Side-chain replacements in a minibinder against a Solirubrobacterales cupin

Target, a cupin type-2 domain-containing protein, possibly one domain of it: MSAAMRVLHLDETPPVDTPWDGVPAWTPVRRLLDVGAFGVNVQTAAAVGDPLIEPHDETASGHEELYVVLRGSATVTAGDRTVDVRAGSLVFLPDPTVHRSATATAPDTAVLAVGAARGTAYAPPAWEERWARELGLP

Starting binder, 66 residues: MTERQEIRAQARAIRPLVQEVAARRFPGREFAYSKSEPAGPDSVDVTLFFRDGGDYVSERFRLHVN

The two are predicted to dock like this:
């Protein structure tokens, strides 16, 4: 990879489809660009009603998270709050213990997720390597 | 439809049964996602994935679906 910059065009990088119920298609941006200081990926839902962000929290990682809707629209739930979002919406979740999920409300909806813990050196999570292995990624 | 899409569609089709089994057989575990593969004319092999400290652990079993 170039030392000066690394470039990924999402429209030339098909999301990795999964054989799992409840998991959106995955673009492993962190792995592809070798980002070392934060988690970053894109999750894509093909149809209305498909999961965009699987129900979970970030307690194990301690990550604060920023979601950026790249295209389409979704309903996002975090704790007792629910909000409708669309392309250009940004959602910040400062508390890693808050349960979150999202469901697509338009076909071909995509969200970029960025996450890291304040004041802690980032390490790629174990689930990322598990998914890469189970999906046959290099 | 791709093979992965077919496997996922089958897992989605039996989601209520899968969620019931996850809750009853593995109480207190945080269910995350599942995979279903045909095992016979009336049965499927199900893999459940539970969240575990930034990773997943899995349990595999056979369900009779008719």
């Amino acid at each position: 990879m170039s030392a000066a910059m690394r470039v990924l065009h999402l429209d030339e990088t098909p999301p990795v489809d999964t054989p799992w119920d409840g998991v959106p298609a995955w673009t492993p941006v962190r792995r592809l660009l070798d980002v070392g200081a934060f988690g970053v990926n894109v999750q894509t839902a093909a149809a209305v009603g498909d999961p965009l962000i699987e129900p979970h929290d970030e307690t194990a990682s301690g990550h604060e998270e920023l979601y950026v809707v790249l295209r389409g629209s979704a309903t996002v739930t975090a704790g007792d709050r629910t909000v409708d979002v669309r392309a250009g919406s940004l959602v910040f979740l400062p508390d890693p213990t808050v349960h979150r999920s999202a469901t697509a409300t338009a076909p071909d909806t995509a969200v970029l997720a960025v996450g890291a813990a304040r004041g802690t050196a980032y390490a790629p999570p174990a689930w990322e390597e598990r998914w890469a292995r189970e999906l046959g990624l290099p | 439809m791709t093979e992965r899409q077919e496997i996922r569609a089958q897992a989605r089709a039996i989601r209520p049964l899968v969620q019931e089994v996850a809750a009853r057989r593995f109480p207190g575990r945080e269910f995350a996602y599942s995979k279903s593969e045909p095992a016979g004319p009336d049965s499927v092999d199900v893999t459940l994935f539970f969240r575990d400290g930034g990773d997943y652990v899995s349990e595999r079993f056979r369900l009779h679906v008719n």

The site comprised a target loop from D17 to V23, loop residues around H56, and a helical stretch including W127, R130, W131 and L135. The binder faced it with its first helix, three strands and the loop containing G54. All structures and binding effects here are model predictions, and experiments might show otherwise.

Design 1. I7L, in the binder's first helix, scored above the starting design. Leucine lay against target P19, as isoleucine had, while binder R4 lost contact with target L135 and binder K35 with target P19. Leucine generally suits helices better, which may have helped, but the contacts did not explain the gain. The replacement was carried forward.

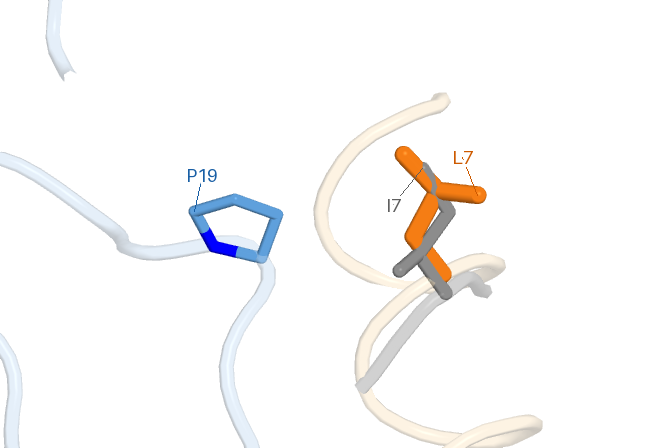
I7L beside target P19, with the old side chain gray, the new one orange and target residues blue. In every panel, a dashed line is a polar contact in that particular model; only those that persist from model to model count as bonds in the text.

Design 2. R4P+Y33M ranked far lower than the best design so far. In the helix, proline touched target D17 to P19 but lacked arginine's hydrogen bonds to the D17 and L135 backbones. On the first strand, methionine kept tyrosine's packing against target W20, V23 and W131 but lost the hydrogen bond to W131. Either loss, or helix strain from proline, could have been responsible.

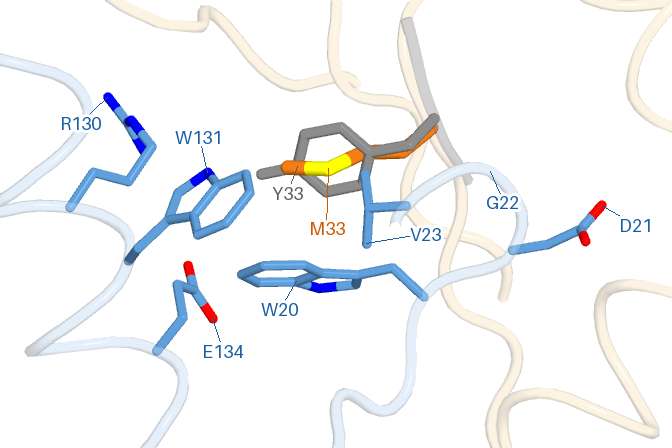
Y33M among target W20, V23 and W131.

Design 3. With Y56E, on the third strand, the modelled interface deteriorated sharply. Tyrosine had rested against target W127, R130 and W131. Glutamate still touched W127 and formed a salt bridge with R130, but lost W131, and binder G54 lost its backbone hydrogen bond to target W127. Charge pairing was apparently a poor substitute for a ring on this largely aromatic surface.

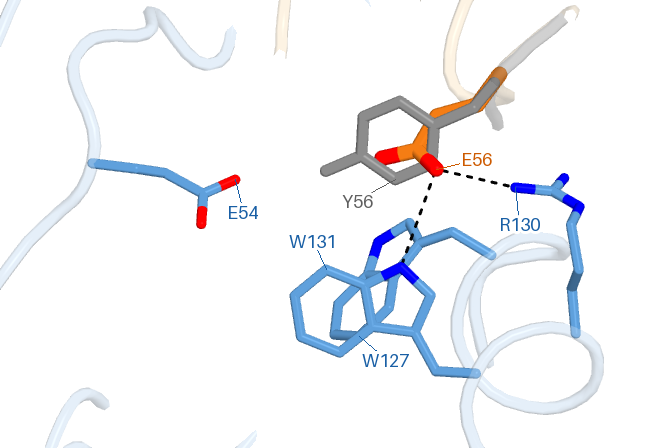
Y56E with target W127, R130 and W131.

Design 4. F49N, on the second strand, scored about level with the best design so far. Phenylalanine had only grazed target E134, and asparagine made no lasting contact, so the ring probably contributed little to the interface. The replacement was not kept.

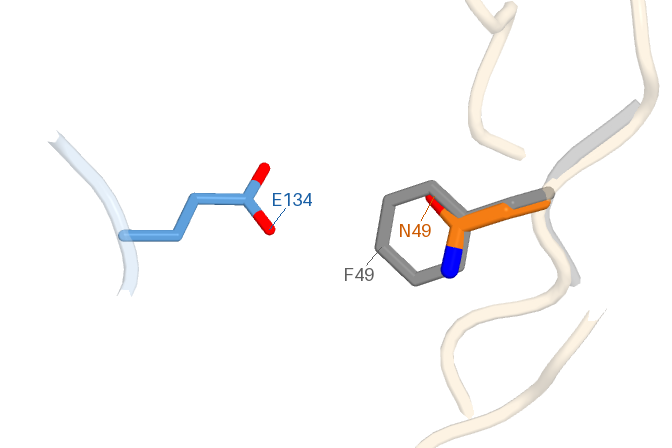
F49N near target E134.

Design 5. K35Y made the binder much less likely to bind, by the model. Lysine on the first strand had lain against target W20, and with tyrosine no reliable binding arrangement emerged. A slender, flexible chain may fit beside that tryptophan where a rigid ring cannot.

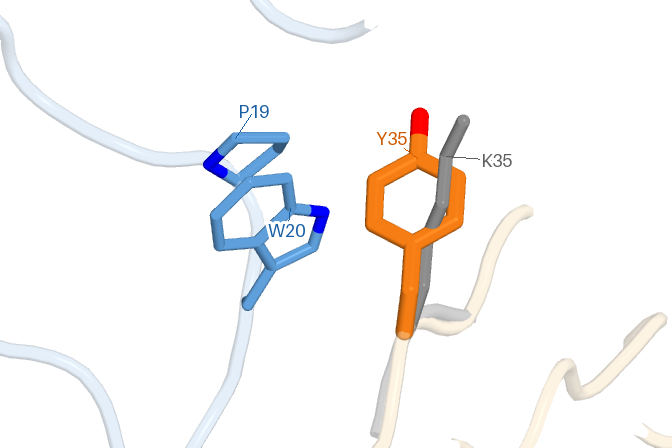
K35Y laid onto the earlier design's pose, with target P19 and W20.

Design 6. The predicted effect of Y33I was strongly negative. The model could no longer place the binder with confidence. Isoleucine is hydrophobic, but it probably could not reproduce tyrosine's reach across target W20, V23 and W131, and it had no hydroxyl to offer W131.

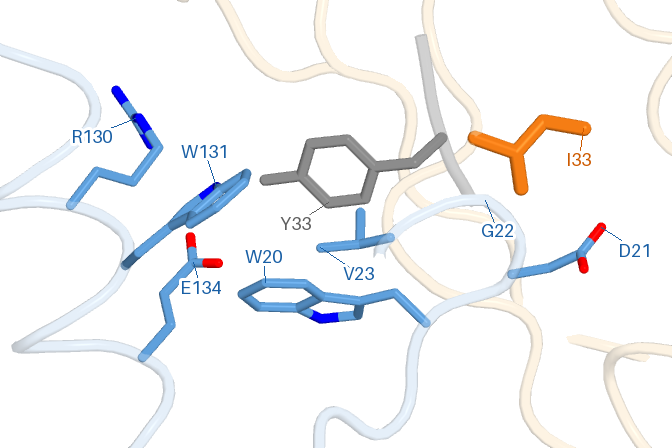
Y33I laid onto the earlier design's pose, with target W20, V23 and W131.

Design 7. R12Y, in the helix, scored far below the best design so far. Arginine had touched target D21. The binder now sat differently, with tyrosine against target T18, P19 and L135 and hydrogen-bonded to the E134 backbone. These contacts belonged to another arrangement, and removing a positive charge near D21 may have undermined the original one.

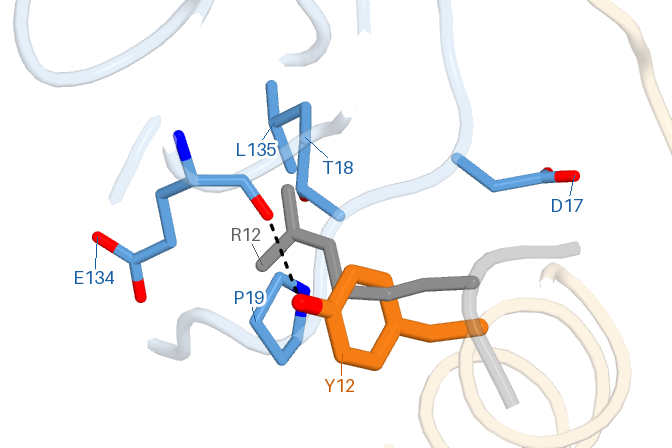
R12Y with target T18, P19, E134 and L135, the old binder laid onto the new pose.

Design 8. A11K+Y33H ranked much lower. Alanine in the helix had sat against target D21, and tyrosine had joined target W20 to W131, but the variant had no dependable placement. Lysine may have crowded the loop despite its complementary charge, or histidine may have been too small and polar. The pair left this unresolved.

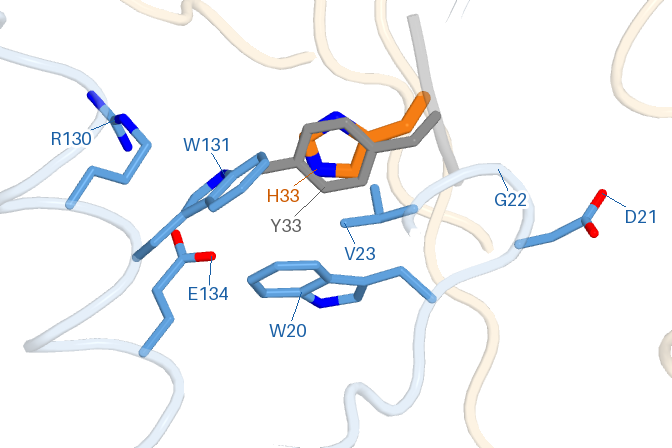
Y33H laid onto the earlier design's pose, with target W20, V23 and W131.

Design 9. Under Y56L the modelled interface deteriorated severely. The binder shifted, and leucine met target T13 instead of W127, R130 and W131. Together with Y56E, this suggested that neither charge nor simple hydrophobicity could replace tyrosine's broad, flat face.

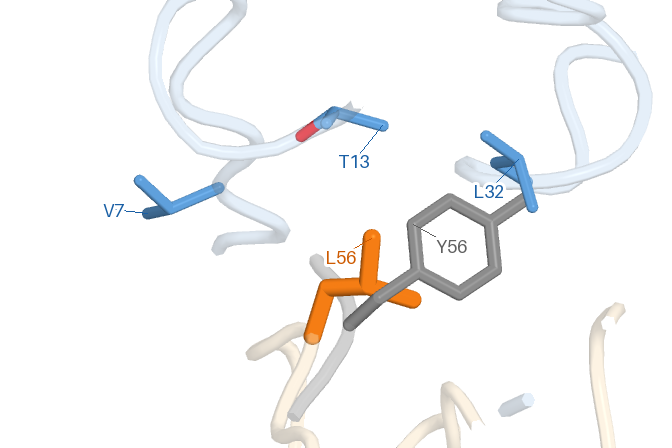
Y56L with target V7, T13 and L32, the old binder laid onto the new pose.

Design 10. T2K+R51W had a large negative predicted effect. Near the binder's N-terminus, threonine's faint contact with target D17 disappeared. On the second strand, tryptophan touched target H56 and W127 but lacked arginine's hydrogen bond to the P55 backbone. Binder G54 also lost its backbone bond to target W127. The bulky ring may have disturbed this edge of the site, though its effect was not isolated.

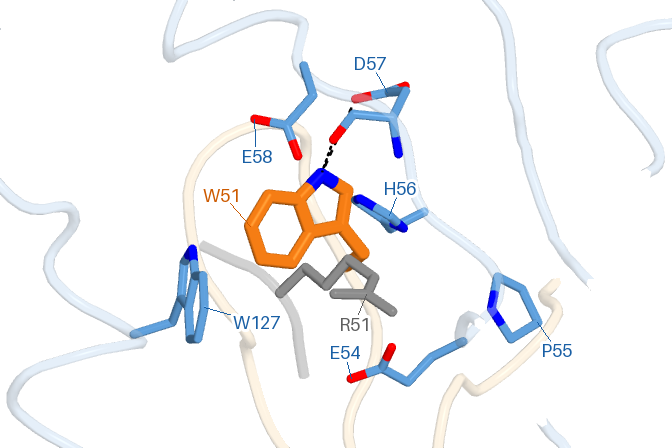
R51W with target P55, H56 and W127.

Design 11. A11V+F49L scored well below the best design so far, by a wide margin. The binder changed position: valine lost alanine's contact with target D21, and leucine met target T13 and L32, whereas phenylalanine had brushed E134. Since F49N had been tolerated, the branched valine in the helix was the likelier cause, though this was untested alone.

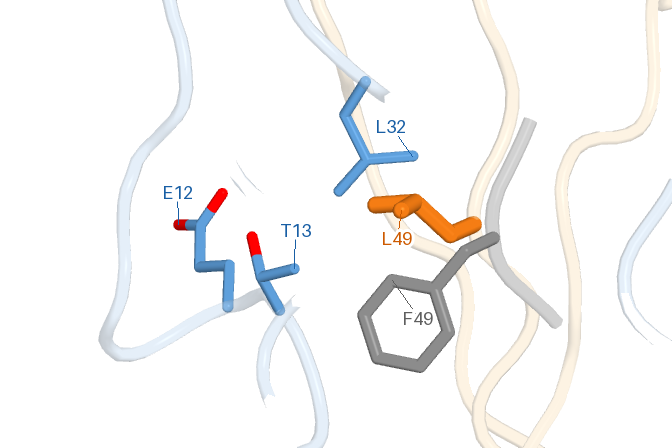
F49L with target T13 and L32, the old binder laid onto the new pose.

Design 12. By the model, S34R was far less likely to bind. Serine on the first strand had formed a backbone-to-backbone hydrogen bond with target D21, and the variant gave no trustworthy complex. Arginine could in principle make the same bond, so its bulk may have prevented the close approach required.

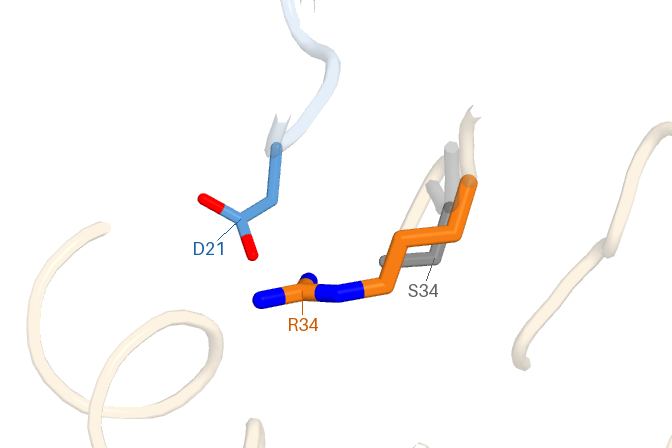
S34R laid onto the earlier design's pose, with target D21.

Design 13. R4Y+G54K ranked far lower. Tyrosine covered target D17 to P19 and L135 but made neither of arginine's hydrogen bonds, and binder R8 lost contact with target P19. Lysine in the binder loop kept glycine's backbone bonds to the target and added contacts with A60 and S61. The extra packing brought no net benefit, and neither replacement could be singled out.

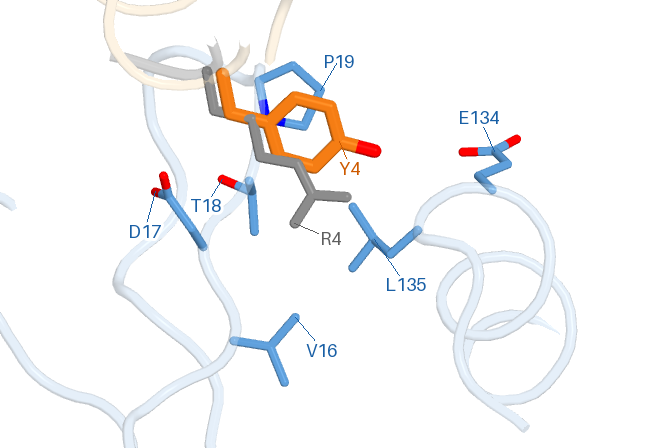
R4Y with target D17, T18, P19 and L135.

Design 14. The modelled interface deteriorated markedly with R4L+R8N, both in the helix. Leucine touched target D17 to P19 without arginine's hydrogen bonds. Asparagine kept the bond to the target T18 backbone but lost the salt bridge to D17 and the packing on P19 and W20. Removing two positive charges beside an acidic loop was a plausible cause.

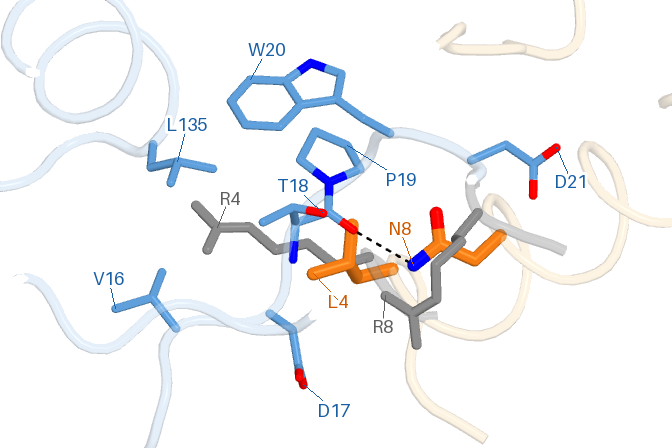
R4L+R8N along target D17 to W20.

Design 15. R4K+L7D, also in the helix, scored above the best design so far. Lysine lay along target D17 to P19 without arginine's hydrogen bonds, and aspartate touched P19 as leucine had. Binder T2 gained a hydrogen bond to target D17, and binder K35 regained P19. Position 4 stayed positive, unlike with proline, tyrosine or leucine, and its charge may have mattered more than those bonds. Neither replacement was isolated, and both were carried forward.

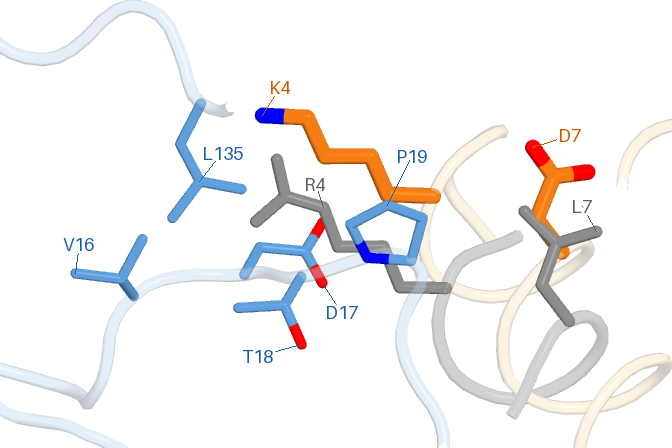
R4K+L7D with target D17, T18 and P19.

Design 16. A11S+Y33F scored far below the new best design. Serine sat against target D21, which alanine now only skimmed. Phenylalanine kept target W20 and V23 but lost G22 and W131, including the hydrogen bond, while binder T2, K4 and D7 also lost contacts. This hinted that tyrosine's hydroxyl mattered, although serine may have shared the blame.

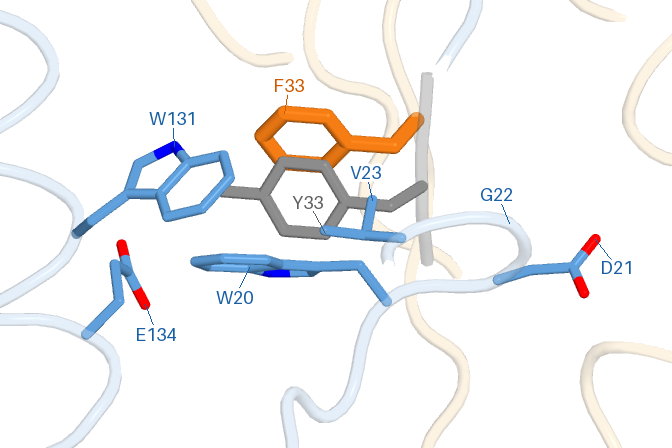
Y33F among target W20, G22, V23 and W131.

Design 17. For K35V the predicted effect was heavily negative. Lysine had stretched along target P19 and W20, and with valine the model found no convincing placement. As both a larger and a smaller uncharged residue had fared poorly, lysine's reach, flexibility or charge seemed important.

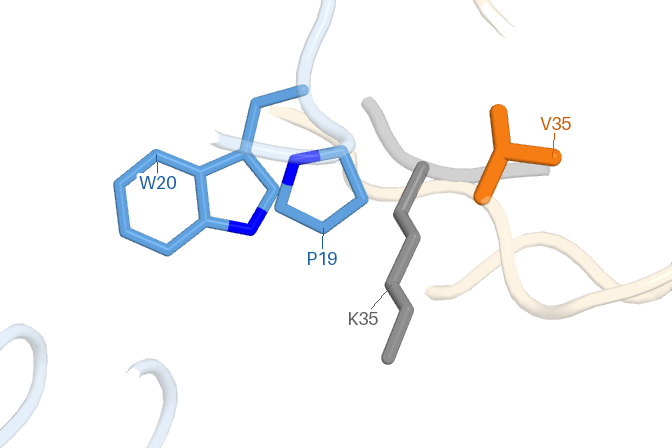
K35V laid onto the earlier design's pose, with target P19 and W20.

Design 18. R15E+R51L ranked much lower. R15 in the binder helix had formed a salt bridge with target D21, and binder R51 had touched target H56 and bonded to the P55 backbone. The variant's position was uncertain. Glutamate could repel D21, and leucine's side chain cannot donate a hydrogen bond, so either might have accounted for the drop.

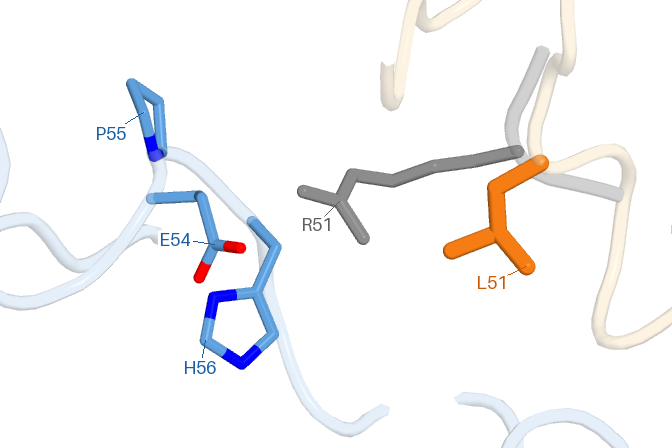
R51L laid onto the earlier design's pose, with target E54, P55 and H56.

Design 15 was the best overall, differing from the start by R4K+I7D. It ranked far higher than the start, with a confidently predicted interface.

Final binder: MTEKQEDRAQARAIRPLVQEVAARRFPGREFAYSKSEPAGPDSVDVTLFFRDGGDYVSERFRLHVN

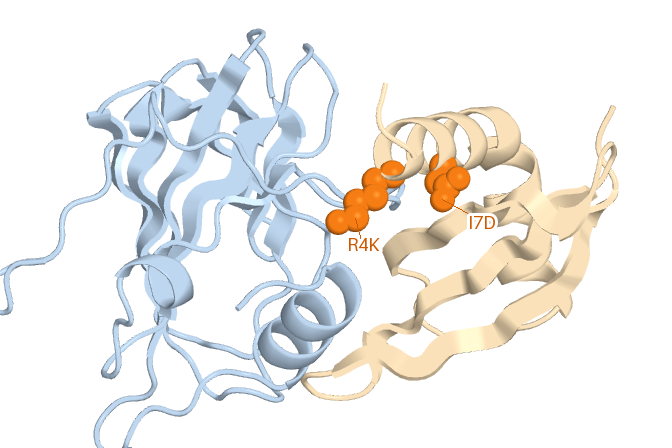
The final complex, with the target pale blue, the binder pale orange and side chains differing from the start as orange spheres.

The predictions favored two binder tyrosines: Y33 spanning target W20, V23 and W131, with a hydrogen bond to W131, and Y56 against target W127, R130 and W131. They also favored long, positive side chains along the target's acidic loop, with binder K4 and R8 near D17, R12 and R15 paired with D21, and K35 on P19 and W20. The evidence was most direct for binder positions 12, 33, 34, 35 and 56, each changed alone.

Small residues seemed preferable at binder position 34 and, less certainly, 11, both close to target D21. Binder R51 at target P55 and H56, G54 at W127 and D55 at R130 completed the modelled interface, though none was tested alone. Binder positions 7 and 49 allowed some variation. The predictions argued against trading the tyrosines for aliphatic or acidic residues, stripping positive charge from beside the loop, or adding bulk where the backbones meet.